# Fitting a nanobody to a Bacillaceae monooxygenase family protein

The binder covers a surface where helices and loops flank several strands, mixing aromatic and aliphatic side chains with charged and polar ones. The target is an antibiotic biosynthesis monooxygenase family protein from Bacillaceae, possibly a single domain of it, and the binder is a nanobody (VHH). All structures and binding changes described here are computer predictions, not laboratory measurements.

Target sequence: MYYHIAYGTKDFLQTLMKKYENEQGDFYLLEGHEDSVLLHKTSNETLFESGHTYEVIEESGGFEGANFIVFNNIPVSSEGRPVFEDRFKQRAGLVEKEPGCAGLLILRPKDTETYIISSMWVDERDFEAWKESKSYEKAHKGKGTSEGLPQTIFTGKPFLRSFHLEQKAEK

Starting nanobody: QVQLQESGGGLVQAGGSLRLSCAASGNISIIFGMGWYRQAPGKEREFVAGILLDITYYADSVKGRFTISRDNAKNTVYLQMNSLKPEDTAVYYCAALGIIIWALYWGQGTQVTVSS

A model of the two together, with the target as the first chain:
């Protein structure tokens, strides 16, 4: 099962979504601050002329009831992939243990080095409240912890992208 | 939510040893790795040691003297501190690396004081 991701303006991606309205699979248009993305969940090869393809490692919950989506982008070396992925072999209950979290998605890149760990939230406020909790948000100097990461596994600094779910078409 | 509880701090003479423990509870499935940081008075919090699965890594200042280990059955990590020096005096914080936004959960800290 794949997620194919196309990047662009909201208007451009809406034209792609209409162009492919009769194709198999689920489409999700996510609107961000500076860029937007169109996701196509399918077992088929990509329909997009550009973008990136990801393989689903773990999917708990989903986009049902979700309105705010966060991508945690994590560059991982080819040698580090087995070690990184071994952590996610458990499938137990990730989504239901955090208030307002509707799902969790872990995506292996097929054509880049960057994994995506996506969390799906009922509302942006739920994500912000989770970030601000005393047990989590007070990460002291919560900037990149490169000293705290083995360099042989991680090839770059993780970064976040956030989006609002603008439109979906599920088949 | 994840909670981290440290124990094992205290007063020890230079050259001595201490073993710190950190037990993780709550939604541990969102924890990727765990480690230790320390903060001396008037200084910034600094990395000490970390463990991701079976891979351990250390700050240069403690390499060869400190050993981090994990008991998966108890969701607990340990920091064995040997050949302690007065410069190791600090509040030691357990940290857990979260997978949702790649940021650290912090414990409350445990004081380690090394006297000469």
């Amino acid at each position: 099962m794949y997620y194919h991701i196309a990047y662009g303006t909201k208007d451009f991606l809406q034209t792609l979504m209409k162009k492919y309205e009769n194709e198999q699979g689920d489409f999700y248009l996510l609107e961000g601050h500076e860029d937007s993305v169109l996701l196509h969940k399918t077992s088929n090869e990509t329909l997009f002329e550009s973008g990136h393809t990801y393989e689903v490692i773990e999917e708990s919950g989903g986009f049902e009831g979700a309105n705010f989506i966060v991508f945690n982008n994590i560059p991982v070396s080819s040698e580090g992939r087995p070690v990184f992925e071994d952590r996610f072999k458990q499938r137990a209950g990730l989504v239901e243990k955090e208030p307002g979290c509707a799902g969790l998605l872990i995506l292996r890149p097929k054509d880049t080095e960057t994994y995506i760990i996506s969390s799906m939230w009922v509302d942006e406020r739920d994500f912000e409240a989770w970030k601000e909790s005393k047990s989590y948000e007070k990460a002291h100097k919560g900037k990149g912890t490169s000293e705290g990461l083995p360099q042989t596994i991680f090839t770059g600094k993780p970064f976040l992208r956030s989006f609002h779910l603008e439109q979906k078409a599920e088949k | 939510q994840v909670q981290l509880q440290e124990s094992g701090g205290g007063l020890v003479q230079a050259g001595g040893s201490l073993r710190l423990s950190c037990a993780a509870s709550g939604n541990i499935s969102i924890i990727f790795g765990m480690g230790w940081y320390r903060q001396a008075p008037g200084k910034e919090r600094e990395f000490v040691a970390g463990i991701l699965l079976d891979i351990t890594y250390y700050a240069d200042s403690v390499k060869g003297r400190f050993t981090i280990s994990r008991d998966n059955a108890k969701n607990t990590v340990y920091l064995q501190m040997n050949s302690l020096k007065p410069e190791d005096t600090a509040v030691y914080y357990c940290a857990a690396l979260g997978i949702i936004i790649w940021a650290l959960y912090w414990g409350q800290g445990t004081q380690v004081t090394v006297s000469s």

Numbering runs sequentially along each chain rather than following an antibody scheme. Every substitution is in the nanobody, and each candidate is compared with the parent sequence, the best design up to that point.

## Candidate 1

The CDR3 substitution p.Ala103Thr leaves predicted affinity essentially unchanged. Threonine rests against target Tyr136 just as alanine does, and its added hydroxyl finds no new partner. The parent sequence stays.

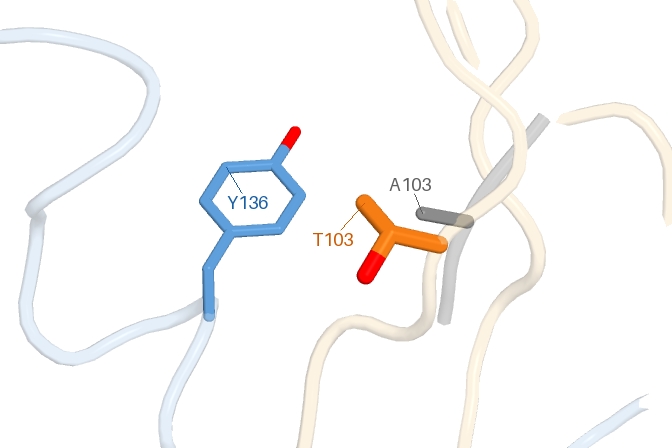
p.Ala103Thr beside target Tyr136, with the old side chain gray, the new one orange and target residues blue, as in all close-ups. Each close-up shows one of several predicted models, with close polar atoms joined by dashes; a bond that most other predictions lack is treated as absent in the text.

## Candidate 2

With p.Ile30Lys/p.Phe32Trp/p.Ile100Trp, predicted affinity falls, and the model cannot place the nanobody reliably. In the parent sequence, CDR1 Ile30 grazes target Glu98, Phe32 lies against target Phe84, Arg87 and Phe154, and CDR3 Ile100 meets target Trp130. The bulky tryptophans may crowd these sites, though no single substitution can be blamed.

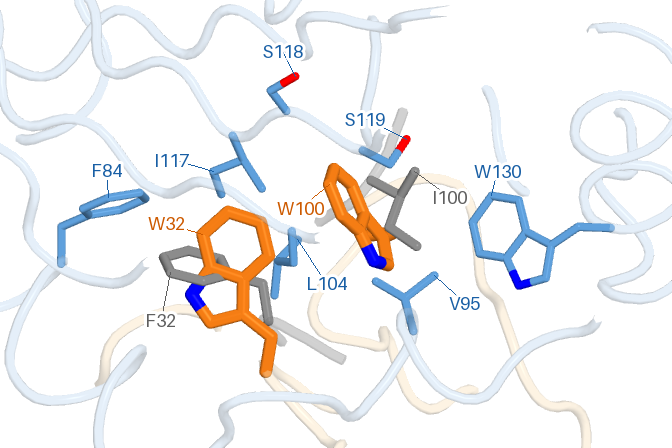
p.Ile100Trp and p.Phe32Trp with target residues including Phe84, Ile117, Ser119 and Trp130.

## Candidate 3

On its own, p.Ile30Leu in CDR1 is predicted to boost binding. Isoleucine only brushes target Glu98, whereas leucine settles against it. Branching one carbon farther from the backbone may help it reach the nonpolar stem of that glutamate. Elsewhere, binder Ile100 gains contact with target Ser119, while binder Ser29 loses target Leu94. This becomes the parent sequence.

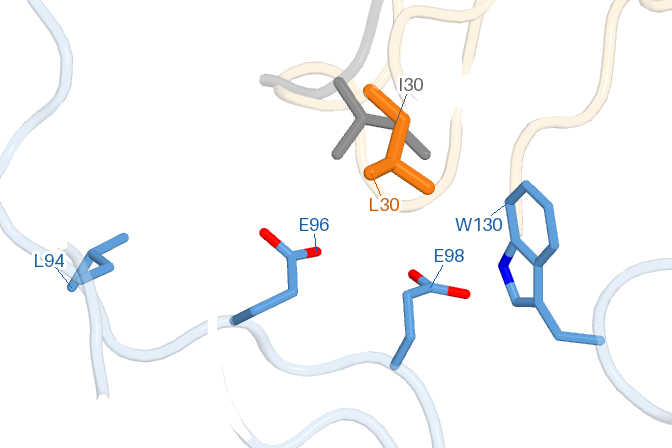
p.Ile30Leu with target Leu94, Glu96, Glu98 and Trp130.

## Candidate 4

Predicted affinity drops sharply with p.Phe32Pro in CDR1. Phenylalanine nestles among target Phe84, Arg87, Phe88 and Phe154, but proline just skims Arg87. Binder Asn27 also loses its hydrogen bond to target Glu98, and binder Leu30 its contact there. These wider losses suggest that proline's constrained backbone distorts the loop, beyond simply removing nonpolar surface.

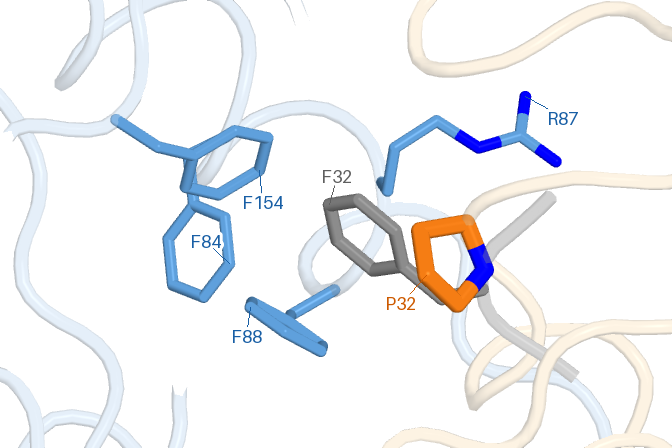
p.Phe32Pro with target Phe84, Arg87, Phe88 and Phe154.

## Candidate 5

The combination p.Asn27Tyr/p.Ile101Leu/p.Leu104Gln is predicted to diminish binding greatly, leaving no trustworthy binding arrangement. In the parent sequence, CDR1 Asn27 hydrogen-bonds to target Glu98, CDR3 Ile101 contacts target Phe127, Trp130 and Lys131, and binder Leu104 hardly reaches target Tyr136. Losing the asparagine's bond or reshaping position 101 could each be costly.

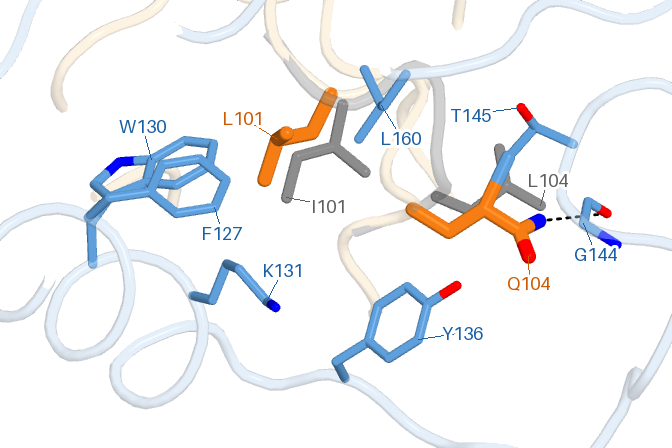
p.Ile101Leu and p.Leu104Gln with target residues including Phe127, Trp130, Tyr136 and Thr145.

## Candidate 6

For p.Ile31Gly/p.Phe32Glu/p.Ala103Leu/p.Tyr105Trp, predicted affinity decreases steeply and the modelled complex is unreliable. In the parent sequence, the backbone of CDR1 Ile31 bonds to target Arg87, while CDR3 Ala103 and Tyr105 touch target Tyr136 and Lys134, respectively. Putting a charge at binder position 32, among the target's phenylalanines, is one plausible cause. Glycine may also loosen CDR1.

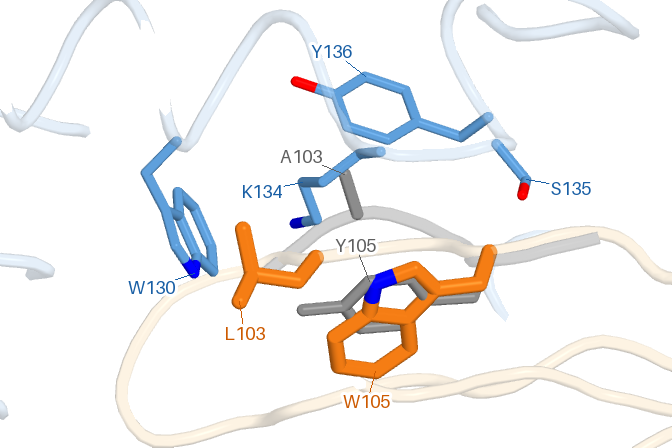
p.Tyr105Trp and p.Ala103Leu laid onto the parent's pose, with target Trp130, Lys134, Ser135 and Tyr136.

## Candidate 7

In CDR2, p.Tyr57Asp makes no appreciable difference to predicted affinity. Tyrosine hydrogen-bonds to the backbone of target Gly148 and lies along Gly148 and Pro150. Aspartate keeps only the Pro150 contact, which binder Ile55 now shares. The ring and its bond therefore seem dispensable, but the substitution is not kept.

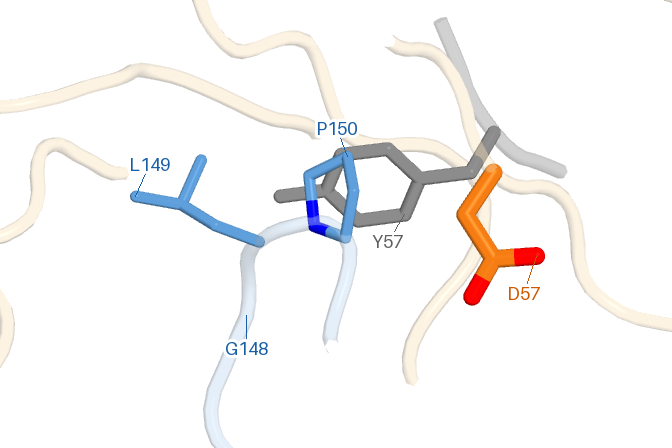
p.Tyr57Asp with target Gly148, Leu149 and Pro150.

## Candidate 8

Predicted affinity holds steady with p.Ile28Val in CDR1. Either residue hydrogen-bonds to target Arg87 through its backbone, so shortening the side chain probably costs little. Contacts shift around target Lys134 to Tyr136 with no apparent net benefit, and the parent sequence stands.

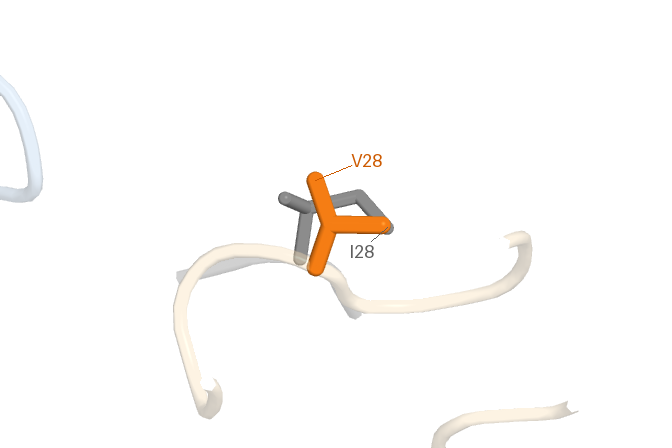
p.Ile28Val, with no target residue close enough to be drawn.

## Candidate 9

Together, p.Ser29Gln/p.Ile31Val/p.Leu53Tyr are predicted to diminish binding. In CDR1, Gln29 forms hydrogen bonds with target Arg87 and Arg91, which serine scarcely touches, and Val31 preserves the backbone bond to Arg87. In CDR2, Leu53 lies on target Val83, Asp86 and Arg87, but tyrosine retains only Asp86. That lost packing along the helix may outweigh the new bonds.

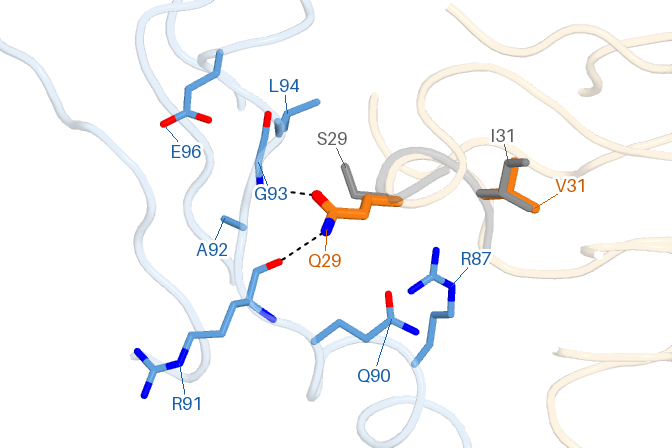
p.Ser29Gln and p.Ile31Val with target residues including Arg87, Gln90, Arg91 and Leu94.

## Candidate 10

Predicted affinity falls heavily with p.Asn27Asp/p.Tyr57Asp/p.Leu97Phe/p.Ile101Pro, and no dependable complex emerges. Asp57 is tolerated alone, so suspicion rests on the others. Aspartate at 27 could repel target Glu98, the asparagine's bonding partner. In CDR3, phenylalanine could crowd target Leu149 where Leu97 fits, and proline could bend the loop away from target Phe127 and Trp130.

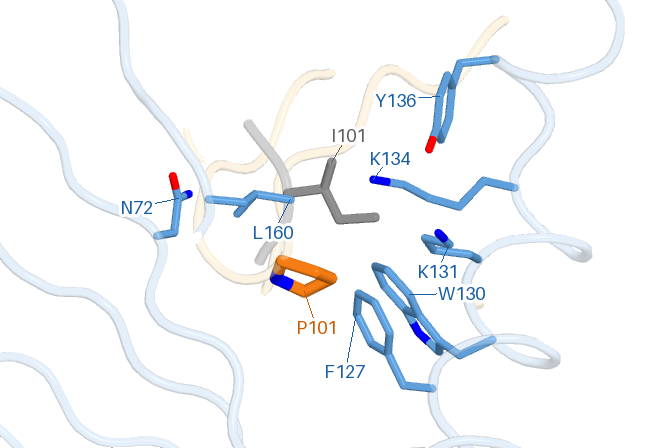
p.Ile101Pro laid onto the parent's pose, with target residues including Phe127, Trp130, Lys131 and Tyr136.

## Candidate 11

With p.Ser29Phe/p.Ile55Arg/p.Tyr57Ser/p.Ile101Thr, predicted affinity rises. Where CDR1 serine makes only glancing contact, Phe29 reaches target Phe88, Arg91, Leu94, Val95 and Leu104, and its backbone bonds to Arg87. In CDR2, Arg55 trades target Val83 and Ile153 for Pro150, while Ser57 preserves the bond to target Gly148. In CDR3, Thr101 stays against target Phe127 and Trp130, exchanges Lys131 for Leu160 and adds a hydrogen bond to Tyr136.

Filling a largely nonpolar recess and supplying a well-placed hydroxyl are both plausible gains, though neither is tested alone. All four substitutions enter the parent sequence.

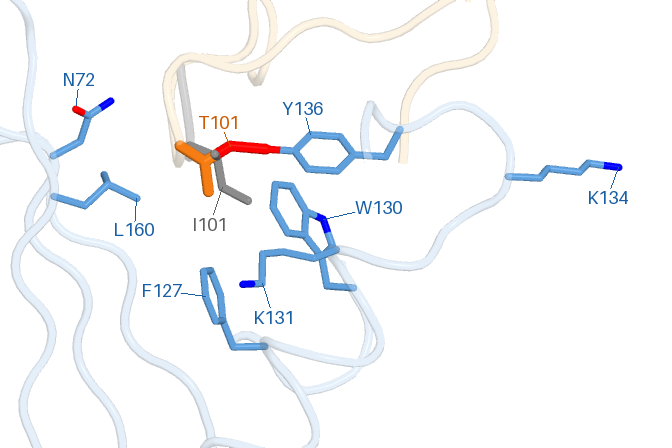
p.Ile101Thr with target residues including Phe127, Trp130, Tyr136 and Leu160.

## Candidate 12

The single CDR3 substitution p.Ile99Glu is predicted to diminish binding severely, and the nanobody's placement becomes uncertain. Isoleucine sits against target Ile117 while its backbone bonds to target Asn72, both on strands. Glutamate would probably have to shed water to enter this nonpolar spot, an expensive step for a charged group.

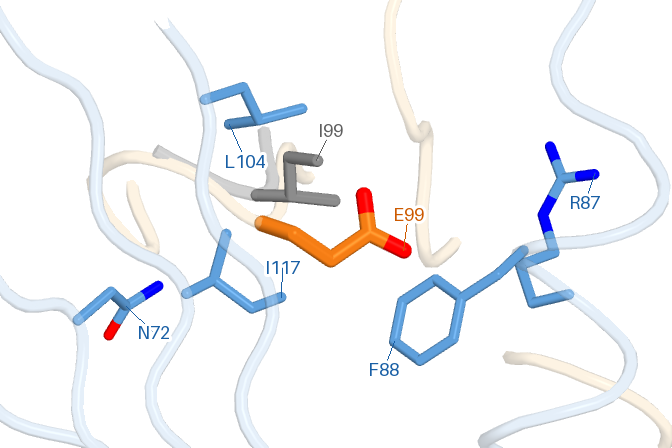
p.Ile99Glu with target Asn72, Arg87, Phe88, Leu104 and Ile117.

## Candidate 13

Predicted affinity increases greatly with p.Ile28Val/p.Phe32Ile/p.Ala103Gly. In CDR1, Val28 keeps the backbone bond to target Arg87, and Ile32 retains only target Phe84 from the phenylalanine's broad patch. In CDR3, alanine's packing against target Tyr136 and Glu137 gives way to a hydrogen bond from the Gly103 backbone to Tyr136.

Since Val28 alone is neutral in an earlier parent, positions 32 and 103 are the likelier contributors. Smaller residues might let the loops seat better, but the contacts do not explain a gain this large. The candidate becomes the parent sequence.

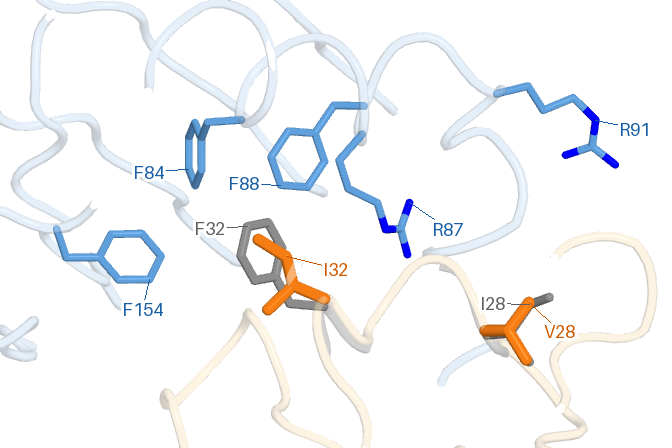
p.Phe32Ile and p.Ile28Val with target Phe84, Arg87, Phe88, Arg91 and Phe154.

## Candidate 14

The set p.Ile32Met/p.Gly50Tyr/p.Ile99Tyr/p.Gly103Trp brings a large fall in predicted affinity, with no credible docking. In the parent sequence, Ile32 meets target Phe84, CDR2 Gly50 lies just within reach of target Leu149 and Pro150, Ile99 contacts target Phe88 and Ile117, and Gly103 bonds to target Tyr136. Adding aromatic bulk, especially in place of glycines, may overfill the interface.

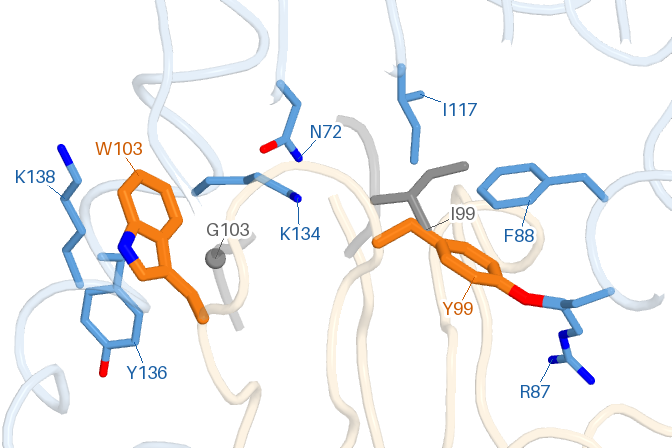
p.Ile99Tyr and p.Gly103Trp with target residues including Phe88, Ile117 and Tyr136.

## Candidate 15

With p.Phe29Ser/p.Leu53Val/p.Ile99Tyr/p.Thr101Ser, predicted affinity decreases markedly. Ser29 gives up contacts that include target Phe88, Leu104 and Ile106, and Val53 loses target Phe84 and Ile153. Ser101 still bonds to target Tyr136 but no longer touches Phe127, Lys131 or Leu160. Tyr99 keeps the isoleucine's contacts and adds target Leu104. These positions all retain their hydrogen bonds, which points to lost packing as a likely cause.

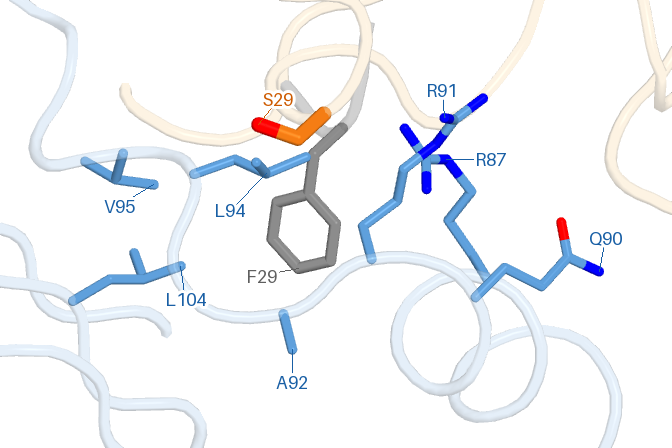
p.Phe29Ser with target residues including Arg87, Arg91, Leu94 and Leu104.

## Candidate 16

Alone, p.Ile99Gln in CDR3 is predicted to diminish binding drastically, leaving the complex poorly defined. A polar amide replaces the hydrocarbon that lies against target Phe88 and Ile117. Glutamine is uncharged yet fares much like glutamate, suggesting that the site needs isoleucine's nonpolar character or compact shape, not merely neutrality.

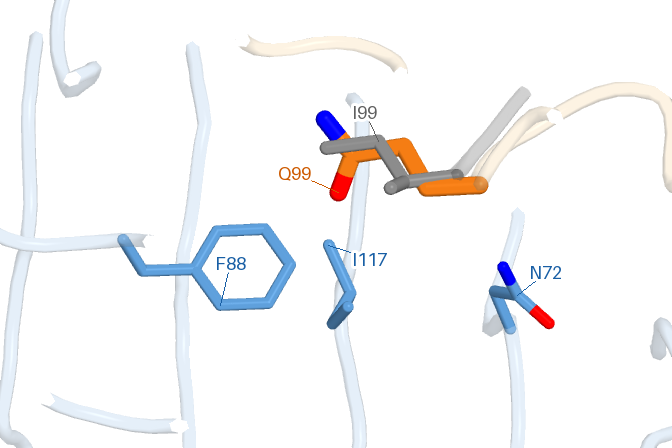
p.Ile99Gln with target Asn72, Phe88 and Ile117.

## The resulting design

Candidate 13 is the best overall, with a confidently modelled interface and predicted affinity far above the starting nanobody's. It carries p.Ile28Val/p.Ser29Phe/p.Ile30Leu/p.Phe32Ile/p.Ile55Arg/p.Tyr57Ser/p.Ile101Thr/p.Ala103Gly.

Final sequence: QVQLQESGGGLVQAGGSLRLSCAASGNVFLIIGMGWYRQAPGKEREFVAGILLDRTSYADSVKGRFTISRDNAKNTVYLQMNSLKPEDTAVYYCAALGIITWGLYWGQGTQVTVSS

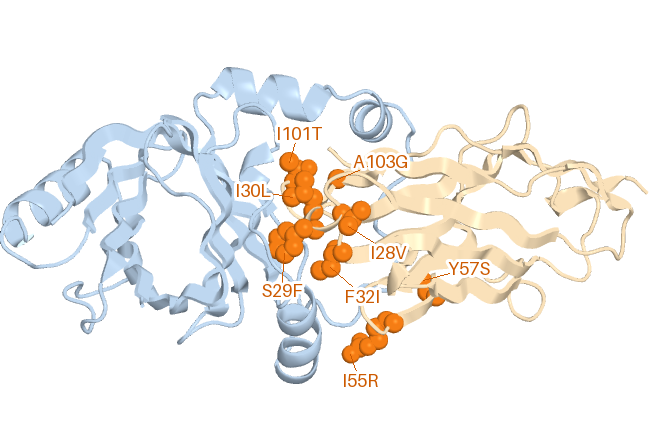
The whole final complex, with the target pale blue, the binder pale orange and side chains that differ from the start as orange spheres.

## What this target wants from a binder

The predictions favor nonpolar packing framed by hydrogen bonds. Single substitutions give the firmest evidence: keep isoleucine at binder position 99, against target Phe88 and Ile117, and use leucine at 30, beside target Glu98.

Grouped substitutions suggest an aromatic ring at binder position 29 for the recess by target Phe88 and Leu104, a moderately sized hydrophobe at 32 against target Phe84, and leucine at 53 along the same helix. Near target Tyr136, they favor binder Thr101, which both packs and bonds, and Gly103.

The modelled interface also retains binder Asn27 bonded to target Glu98, the CDR1 backbone bonded to target Arg87, and the unvaried binder Trp102 against target Ile74, Phe154 and Pro158. Binder positions 28 and 57 appear more forgiving.

The predictions argue against glutamate or glutamine at 99 and proline at 32. More tentatively, they discourage replacing the glycines at 50 and 103 with large rings, or trimming several packed side chains at once.